User: A tryptophan sits on a helix of my target, the DUF4177 domain-containing protein from Actinopolyspora righensis. How does my 77-residue minibinder meet the surface around it?

Target: MGFLSRTKESKIGSEAQQAYDNGQTRFAARLNFPMTHHGLSGEIPDWSKQIEAIERIGWRCEFFSVAQDFKGRPEAYLLFGRD

Starting binder: DSSYETVVVKSEKGNEYQLTFDKKSRLVNLLLIRVKDFDSKKLYIVSARRDKKDPNKYTITLRRGDEVLDEFEYKVR

Expert: The binder's fourth strand pairs, backbone to backbone, with the target strand running from Glu62 to Gln68. Its third strand lies against that tryptophan, Trp47, and the target's hydrophobic Ile44, Ile51, Phe64 and Val66. All structures and binding effects here are model predictions, so experiments could show something different.

User: The first step mutates binder Arg26 to Phe. What happens?

Expert: This loop arginine forms a salt bridge with target Glu55 and rests against Arg60. The mutant is expected to be a far weaker binder. It has no reliable placement on the target, but losing the charge pair is a plausible cause.

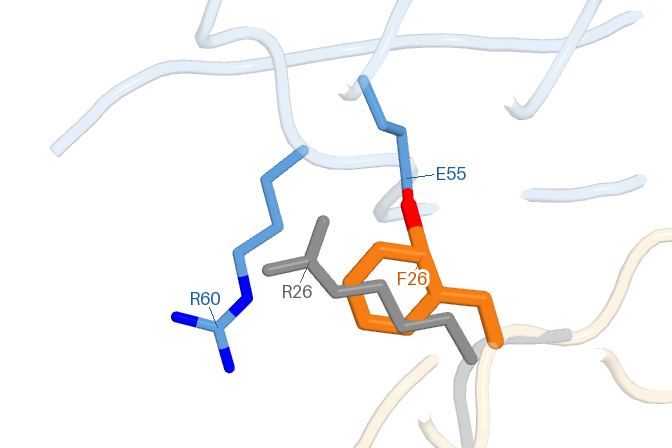
Arg26 to Phe near target Glu55 and Arg60, with the old side chain gray, the new one orange and target residues blue. Throughout, dashed lines are the polar contacts of just the one model drawn; the text goes by what most predictions agree on, which may be fewer bonds.

User: What about binder Leu30 to Val?

Expert: Leu30, on the third strand, lies against target Phe64 and Val66. A much weaker binder is expected with valine, and the complex cannot be modelled with confidence. The shorter, beta-branched side chain may not reach that hydrophobic pair.

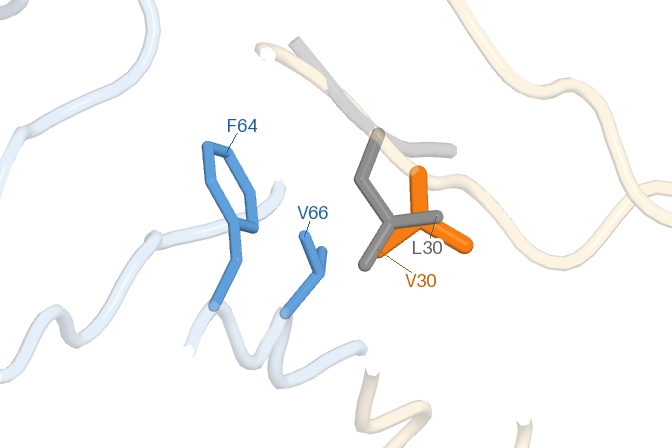
Leu30 to Val, with target Phe64 and Val66.

User: And binder Leu30 to Met?

Expert: Replacing the same leucine against target Phe64 and Val66 is expected to give a stronger binder, which becomes the current lead. Methionine keeps both partners, perhaps fitting them better through its flexibility. Elsewhere, binder Ser47 and Arg50 stop packing against target Ser65 and Arg60, respectively.

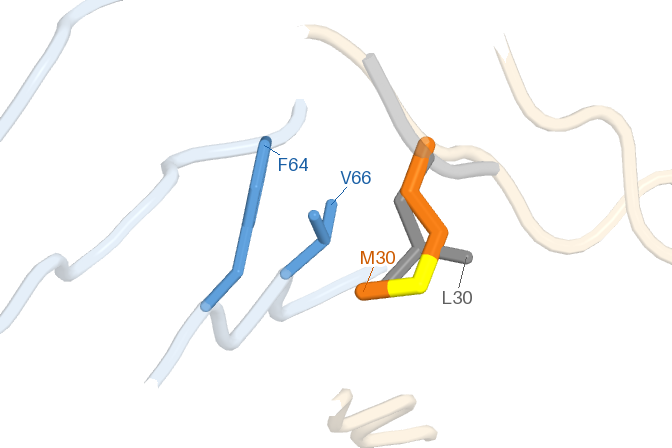
Leu30 to Met beside target Phe64 and Val66.

User: With Met30 in place, what does binder Leu31 to Gln do?

Expert: This third-strand leucine touches target Ile44, Trp47 and Pro74. The variant is expected to be a far weaker binder than the current lead. Glutamine only grazes target Gln68, and new hydrogen bonds from other binder residues to target Gly42 apparently cannot offset the lost hydrophobic packing.

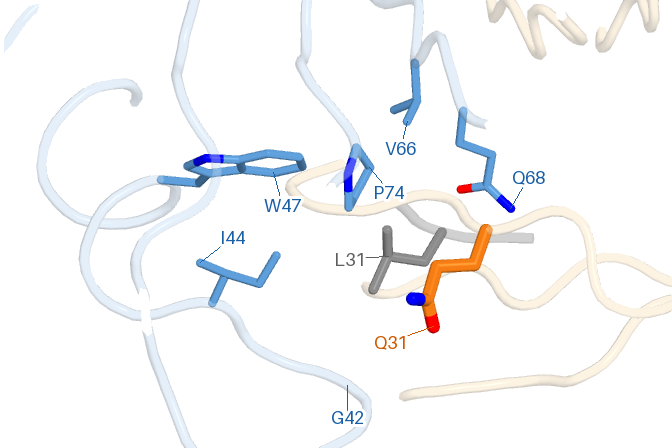
Leu31 to Gln among target Ile44, Trp47, Gln68 and Pro74.

User: How does binder Asn29 to Gly fare?

Expert: Asn29, also on the third strand, contacts target Ile44 and Trp47 and hydrogen-bonds to Ser48 and the Ile44 backbone. The glycine version is expected to be a stronger binder and takes over as the current lead. Glycine merely brushes target Ser48 and Phe64, but the backbone of binder Val28 gains a hydrogen bond to Ser48, and binder Asp22 now touches target Glu52. Removing the side chain may let the strand settle closer to the helix.

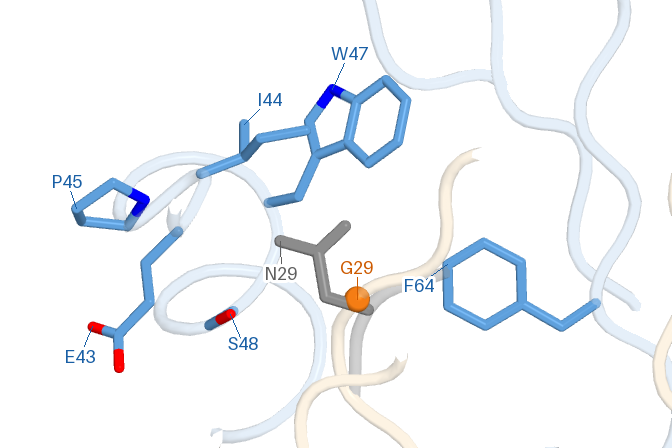
Asn29 to Gly, with target Ile44, Trp47, Ser48 and Phe64.

User: What does binder Leu31 to Gln do alongside Gly29 and Met30?

Expert: The leucine still meets target Ile44, Trp47 and Pro74. Again, a much weaker binder is expected. Glutamine now touches Ile44 and hydrogen-bonds to the backbone of target Leu40, probably a poor exchange for Trp47 and Pro74.

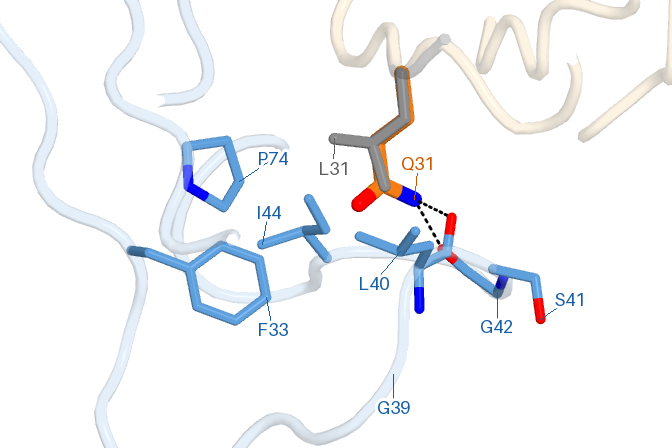
Leu31 to Gln near target Leu40, Ile44 and Pro74.

User: And binder Leu31 to Ile?

Expert: This swaps the leucine on target Ile44, Trp47 and Pro74 for its isomer. The result is expected to be a far weaker binder. Isoleucine keeps Trp47 and Pro74 and adds target Leu40 and Gln68, but loses Ile44, while some fourth-strand packing disappears. Shape seems to matter as well as hydrophobicity.

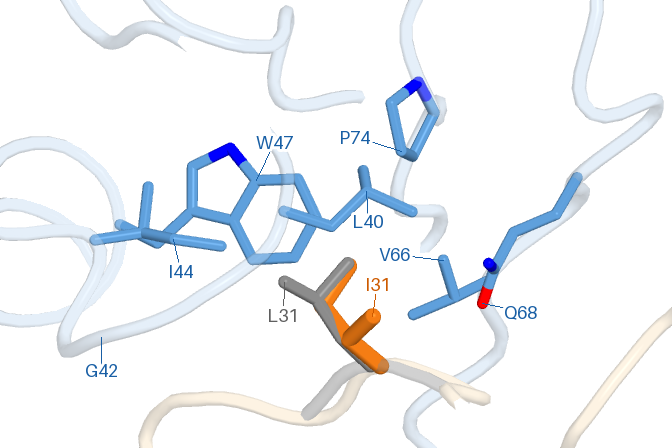
Leu31 to Ile among target Leu40, Ile44, Trp47, Gln68 and Pro74.

User: What follows from binder Gly29 to Asp?

Expert: Glycine makes only glancing contact with target Ser48 and Phe64. Aspartate is expected to make a much weaker binder. It restores asparagine's contacts with target Ile44 and Trp47, but binder Val28 loses its backbone bond to Ser48. That supports the idea that a side chain here obstructs close approach.

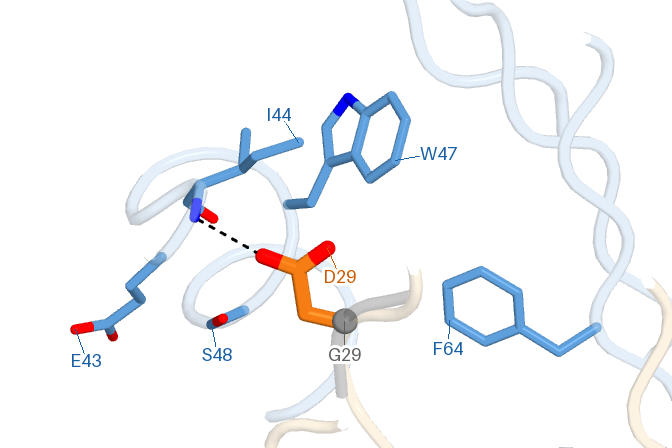
Gly29 to Asp, with target Ile44, Trp47, Ser48 and Phe64.

User: How about binder Lys42 to Tyr?

Expert: This loop lysine scarcely reaches target Gln68 and Asp69. The expectation is a weaker binder. Tyrosine makes the same faint contacts, so they do not explain the decline.

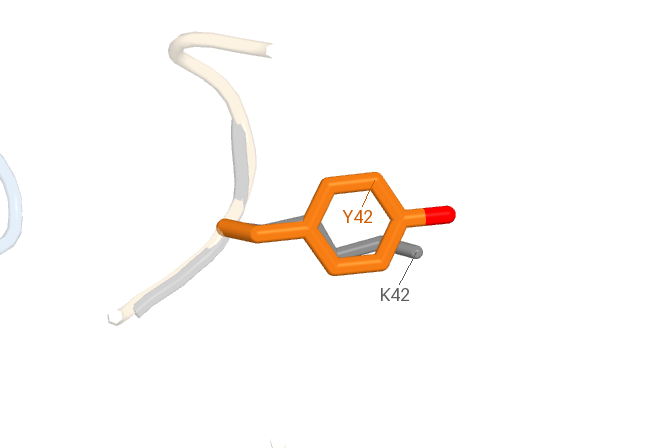
Lys42 to Tyr, with no target residue close enough to draw.

User: What if binder Arg50 changes to Gln?

Expert: Arg50, on the fourth strand, pairs its backbone with target Glu62 and packs against it, hydrogen-bonds to the Cys61 backbone and forms a salt bridge with Asp83. The mutant is expected to be a far weaker binder. Its position on the target is uncertain, though a shorter polar side chain might support this end of the strand pairing poorly.

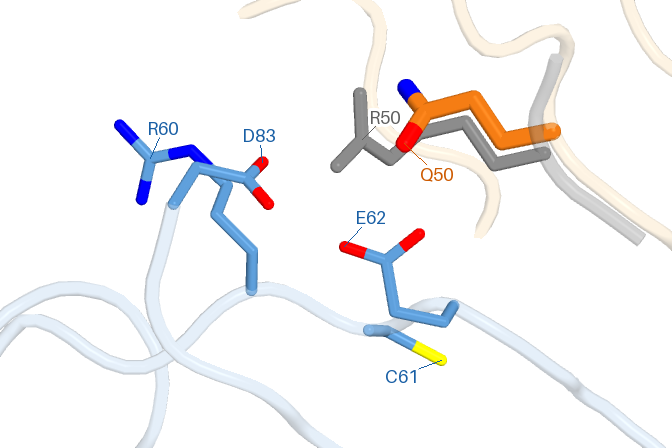
Arg50 to Gln, laid onto the earlier design's pose, with target Arg60, Cys61, Glu62 and Asp83.

User: What does binder Val28 to Ile bring?

Expert: From the third strand, valine touches target Ser48 and Ile51 and makes that backbone bond to Ser48. A weaker binder is expected from this step. Isoleucine retains these contacts, while binder Asp22 loses its packing against target Glu52. The added bulk may nudge the binder off the helix.

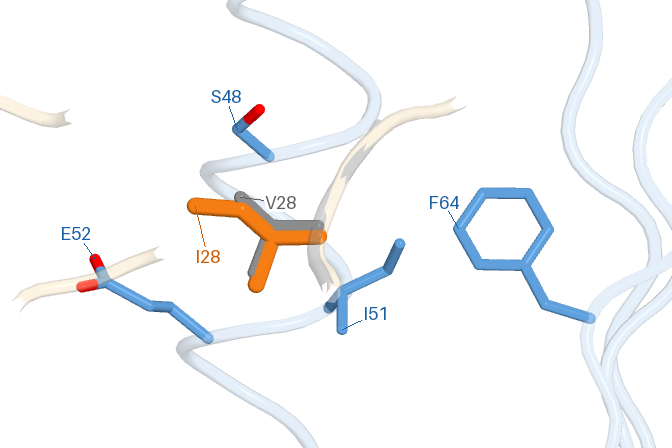
Val28 to Ile beside target Ser48, Ile51 and Glu52.

User: And binder Tyr4 to Asp?

Expert: This loop tyrosine rests on target Ser48 and Glu52, hydrogen-bonding to the latter. With aspartate, the design is expected to be a much weaker binder. Asp4 bonds to Ser48 but sits near target Glu43 and Glu52, and binder Val28 loses its backbone bond. Charge repulsion and lost ring packing probably both contribute.

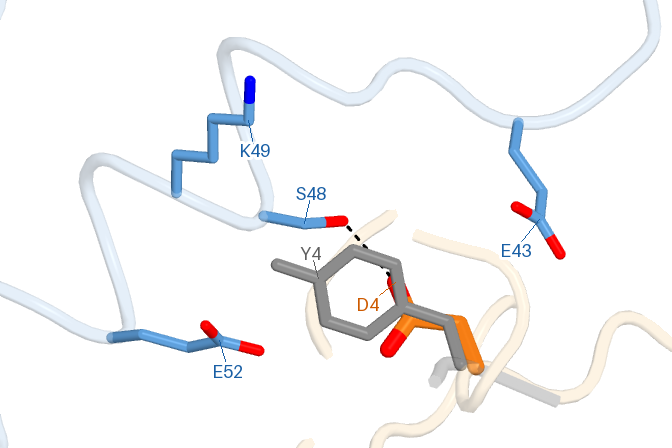
Tyr4 to Asp near target Glu43, Ser48 and Glu52.

User: How does binder Asp22 to Arg turn out?

Expert: Asp22 sits in a loop, touching target Glu52 and close to Glu55, both negative like itself. Reversing its charge is expected to yield a far weaker binder. Arginine does form a salt bridge with Glu52, but binder Tyr4 stops packing there, and binder Val28 and Arg50 also lose contacts. Accommodating the long side chain may cost more than the bridge provides.

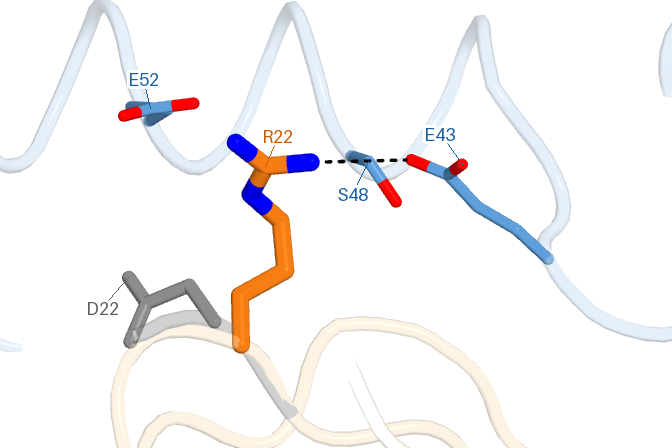
Asp22 to Arg, with target Glu43, Ser48 and Glu52.

User: What about binder Leu31 to Lys?

Expert: The leucine's partners remain target Ile44, Trp47 and Pro74. This variant is expected to be a much weaker binder. Lysine only skims target Ser41 and Gln68, presumably because its charge is unsuited to the hydrophobic patch.

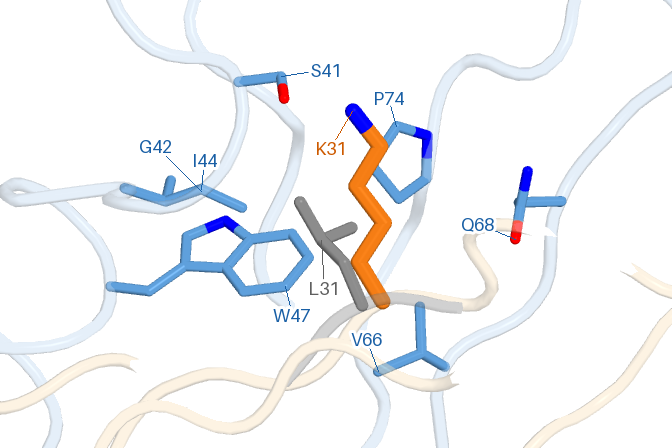
Leu31 to Lys among target Ser41, Ile44, Trp47, Gln68 and Pro74.

User: And binder Met30 to Ser?

Expert: Methionine covers target Phe64 and Val66. A far weaker binder is expected with serine. No dependable arrangement of the complex emerges, but a small polar residue would likely leave that surface poorly covered.

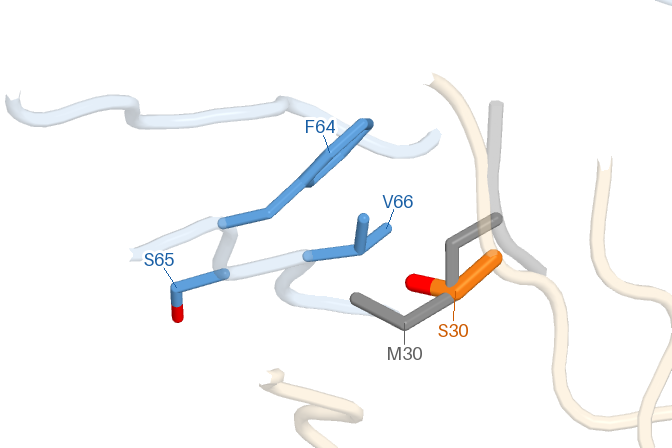
Met30 to Ser, overlaid on the earlier design's pose, with target Phe64, Ser65 and Val66.

User: What comes of binder Arg50 to Met?

Expert: Arginine still engages target Cys61, Glu62 and Asp83. The mutant is expected to be a stronger binder and becomes the current lead. Methionine keeps the backbone pairing with Glu62 and lies against both Glu62 and target Arg60, while binder Arg26 picks up the salt bridge to Asp83. A long nonpolar chain may suit the carbon stretches of Arg60 and Glu62 better than glutamine does, without placing a positive charge beside Arg60.

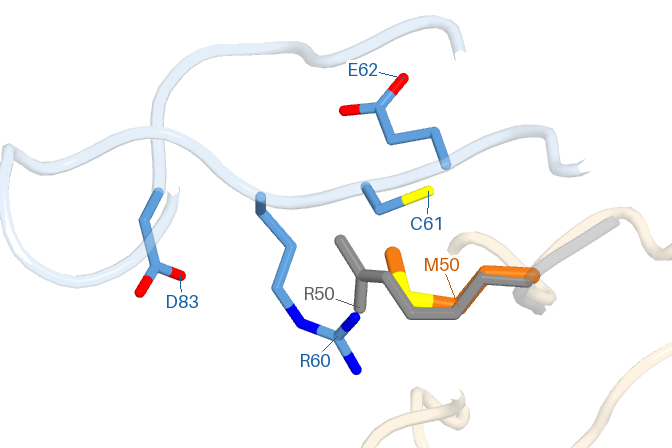
Arg50 to Met beside target Arg60, Cys61, Glu62 and Asp83.

User: With Met50 carried forward, what does binder Met30 to Leu do?

Expert: Met30 still sits on target Phe64 and Val66. The reversion is expected to be about as strong a binder, and the current lead stays. Leucine holds both partners, and the backbone of binder Ser40 gains a hydrogen bond to target Lys71. Methionine's earlier advantage seems to depend on the surrounding sequence.

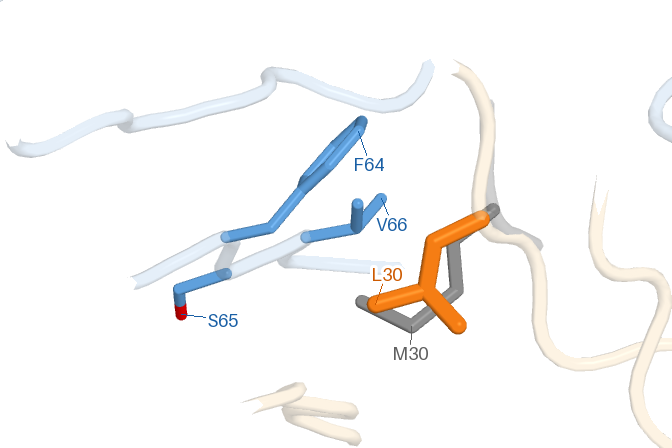
Met30 to Leu, with target Phe64, Ser65 and Val66.

User: How does binder Leu31 to Gln fare in this background?

Expert: Leucine now touches target Phe33 as well as Ile44, Trp47 and Pro74. A weaker binder is expected, though by a smaller margin than before. Glutamine keeps only Ile44, again suggesting a cost in hydrophobic packing.

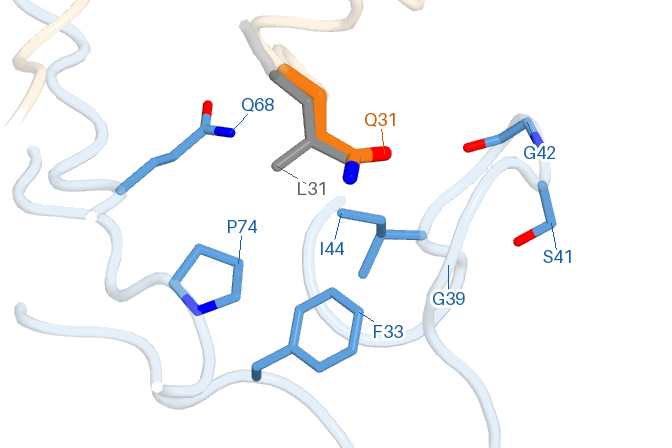
Leu31 to Gln near target Phe33, Ile44 and Pro74.

User: And binder Met30 to Gln?

Expert: This replaces the methionine against target Phe64 and Val66 with a side chain of similar length. The design is expected to be a far weaker binder and cannot be placed reliably on the target. Reach alone appears insufficient when the tip is polar.

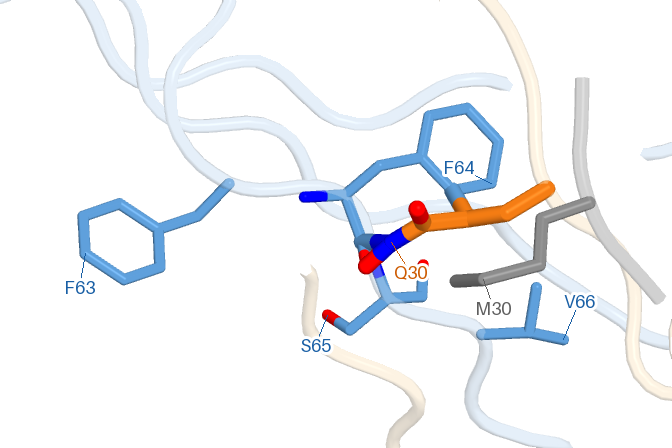
Met30 to Gln beside target Phe64 and Val66.

User: Which design comes out best overall?

Expert: The one combining Asn29 to Gly, Leu30 to Met and Arg50 to Met. It is expected to be a far stronger binder than the starting design, and its interface is predicted with confidence.

Final binder: DSSYETVVVKSEKGNEYQLTFDKKSRLVGMLLIRVKDFDSKKLYIVSARMDKKDPNKYTITLRRGDEVLDEFEYKVR

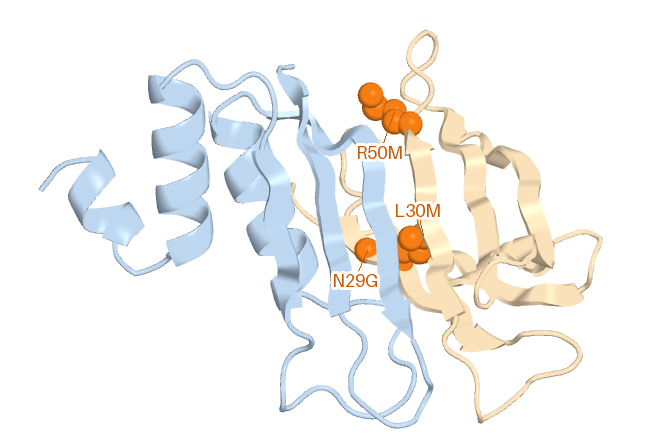
The whole final complex, with the target pale blue, the binder pale orange and side chains that differ from the start as orange spheres.

User: So what does this target want from a binder?

Expert: The predictions favor a strand paired along target Glu62 to Gln68, with closely fitted hydrophobic side chains beside it. Binder position 31 prefers leucine against target Phe33, Ile44, Trp47 and Pro74, over polar residues and even isoleucine. Position 30 takes methionine or leucine on target Phe64 and Val66, while short or polar replacements fare badly. Glycine at 29 and valine at 28 appear to allow a close approach to target Ser48, and methionine at 50 suits target Arg60 and Glu62.

Around that core, the predictions favor keeping binder Tyr4 against target Glu52 and binder Arg26 paired with target Glu55 and Asp83. They argue against an acid at position 4, arginine at 22, glutamine at 50 and, for unclear reasons, tyrosine at 42. A new hydrogen bond or salt bridge is not expected to help here when it comes at the expense of the surrounding fit.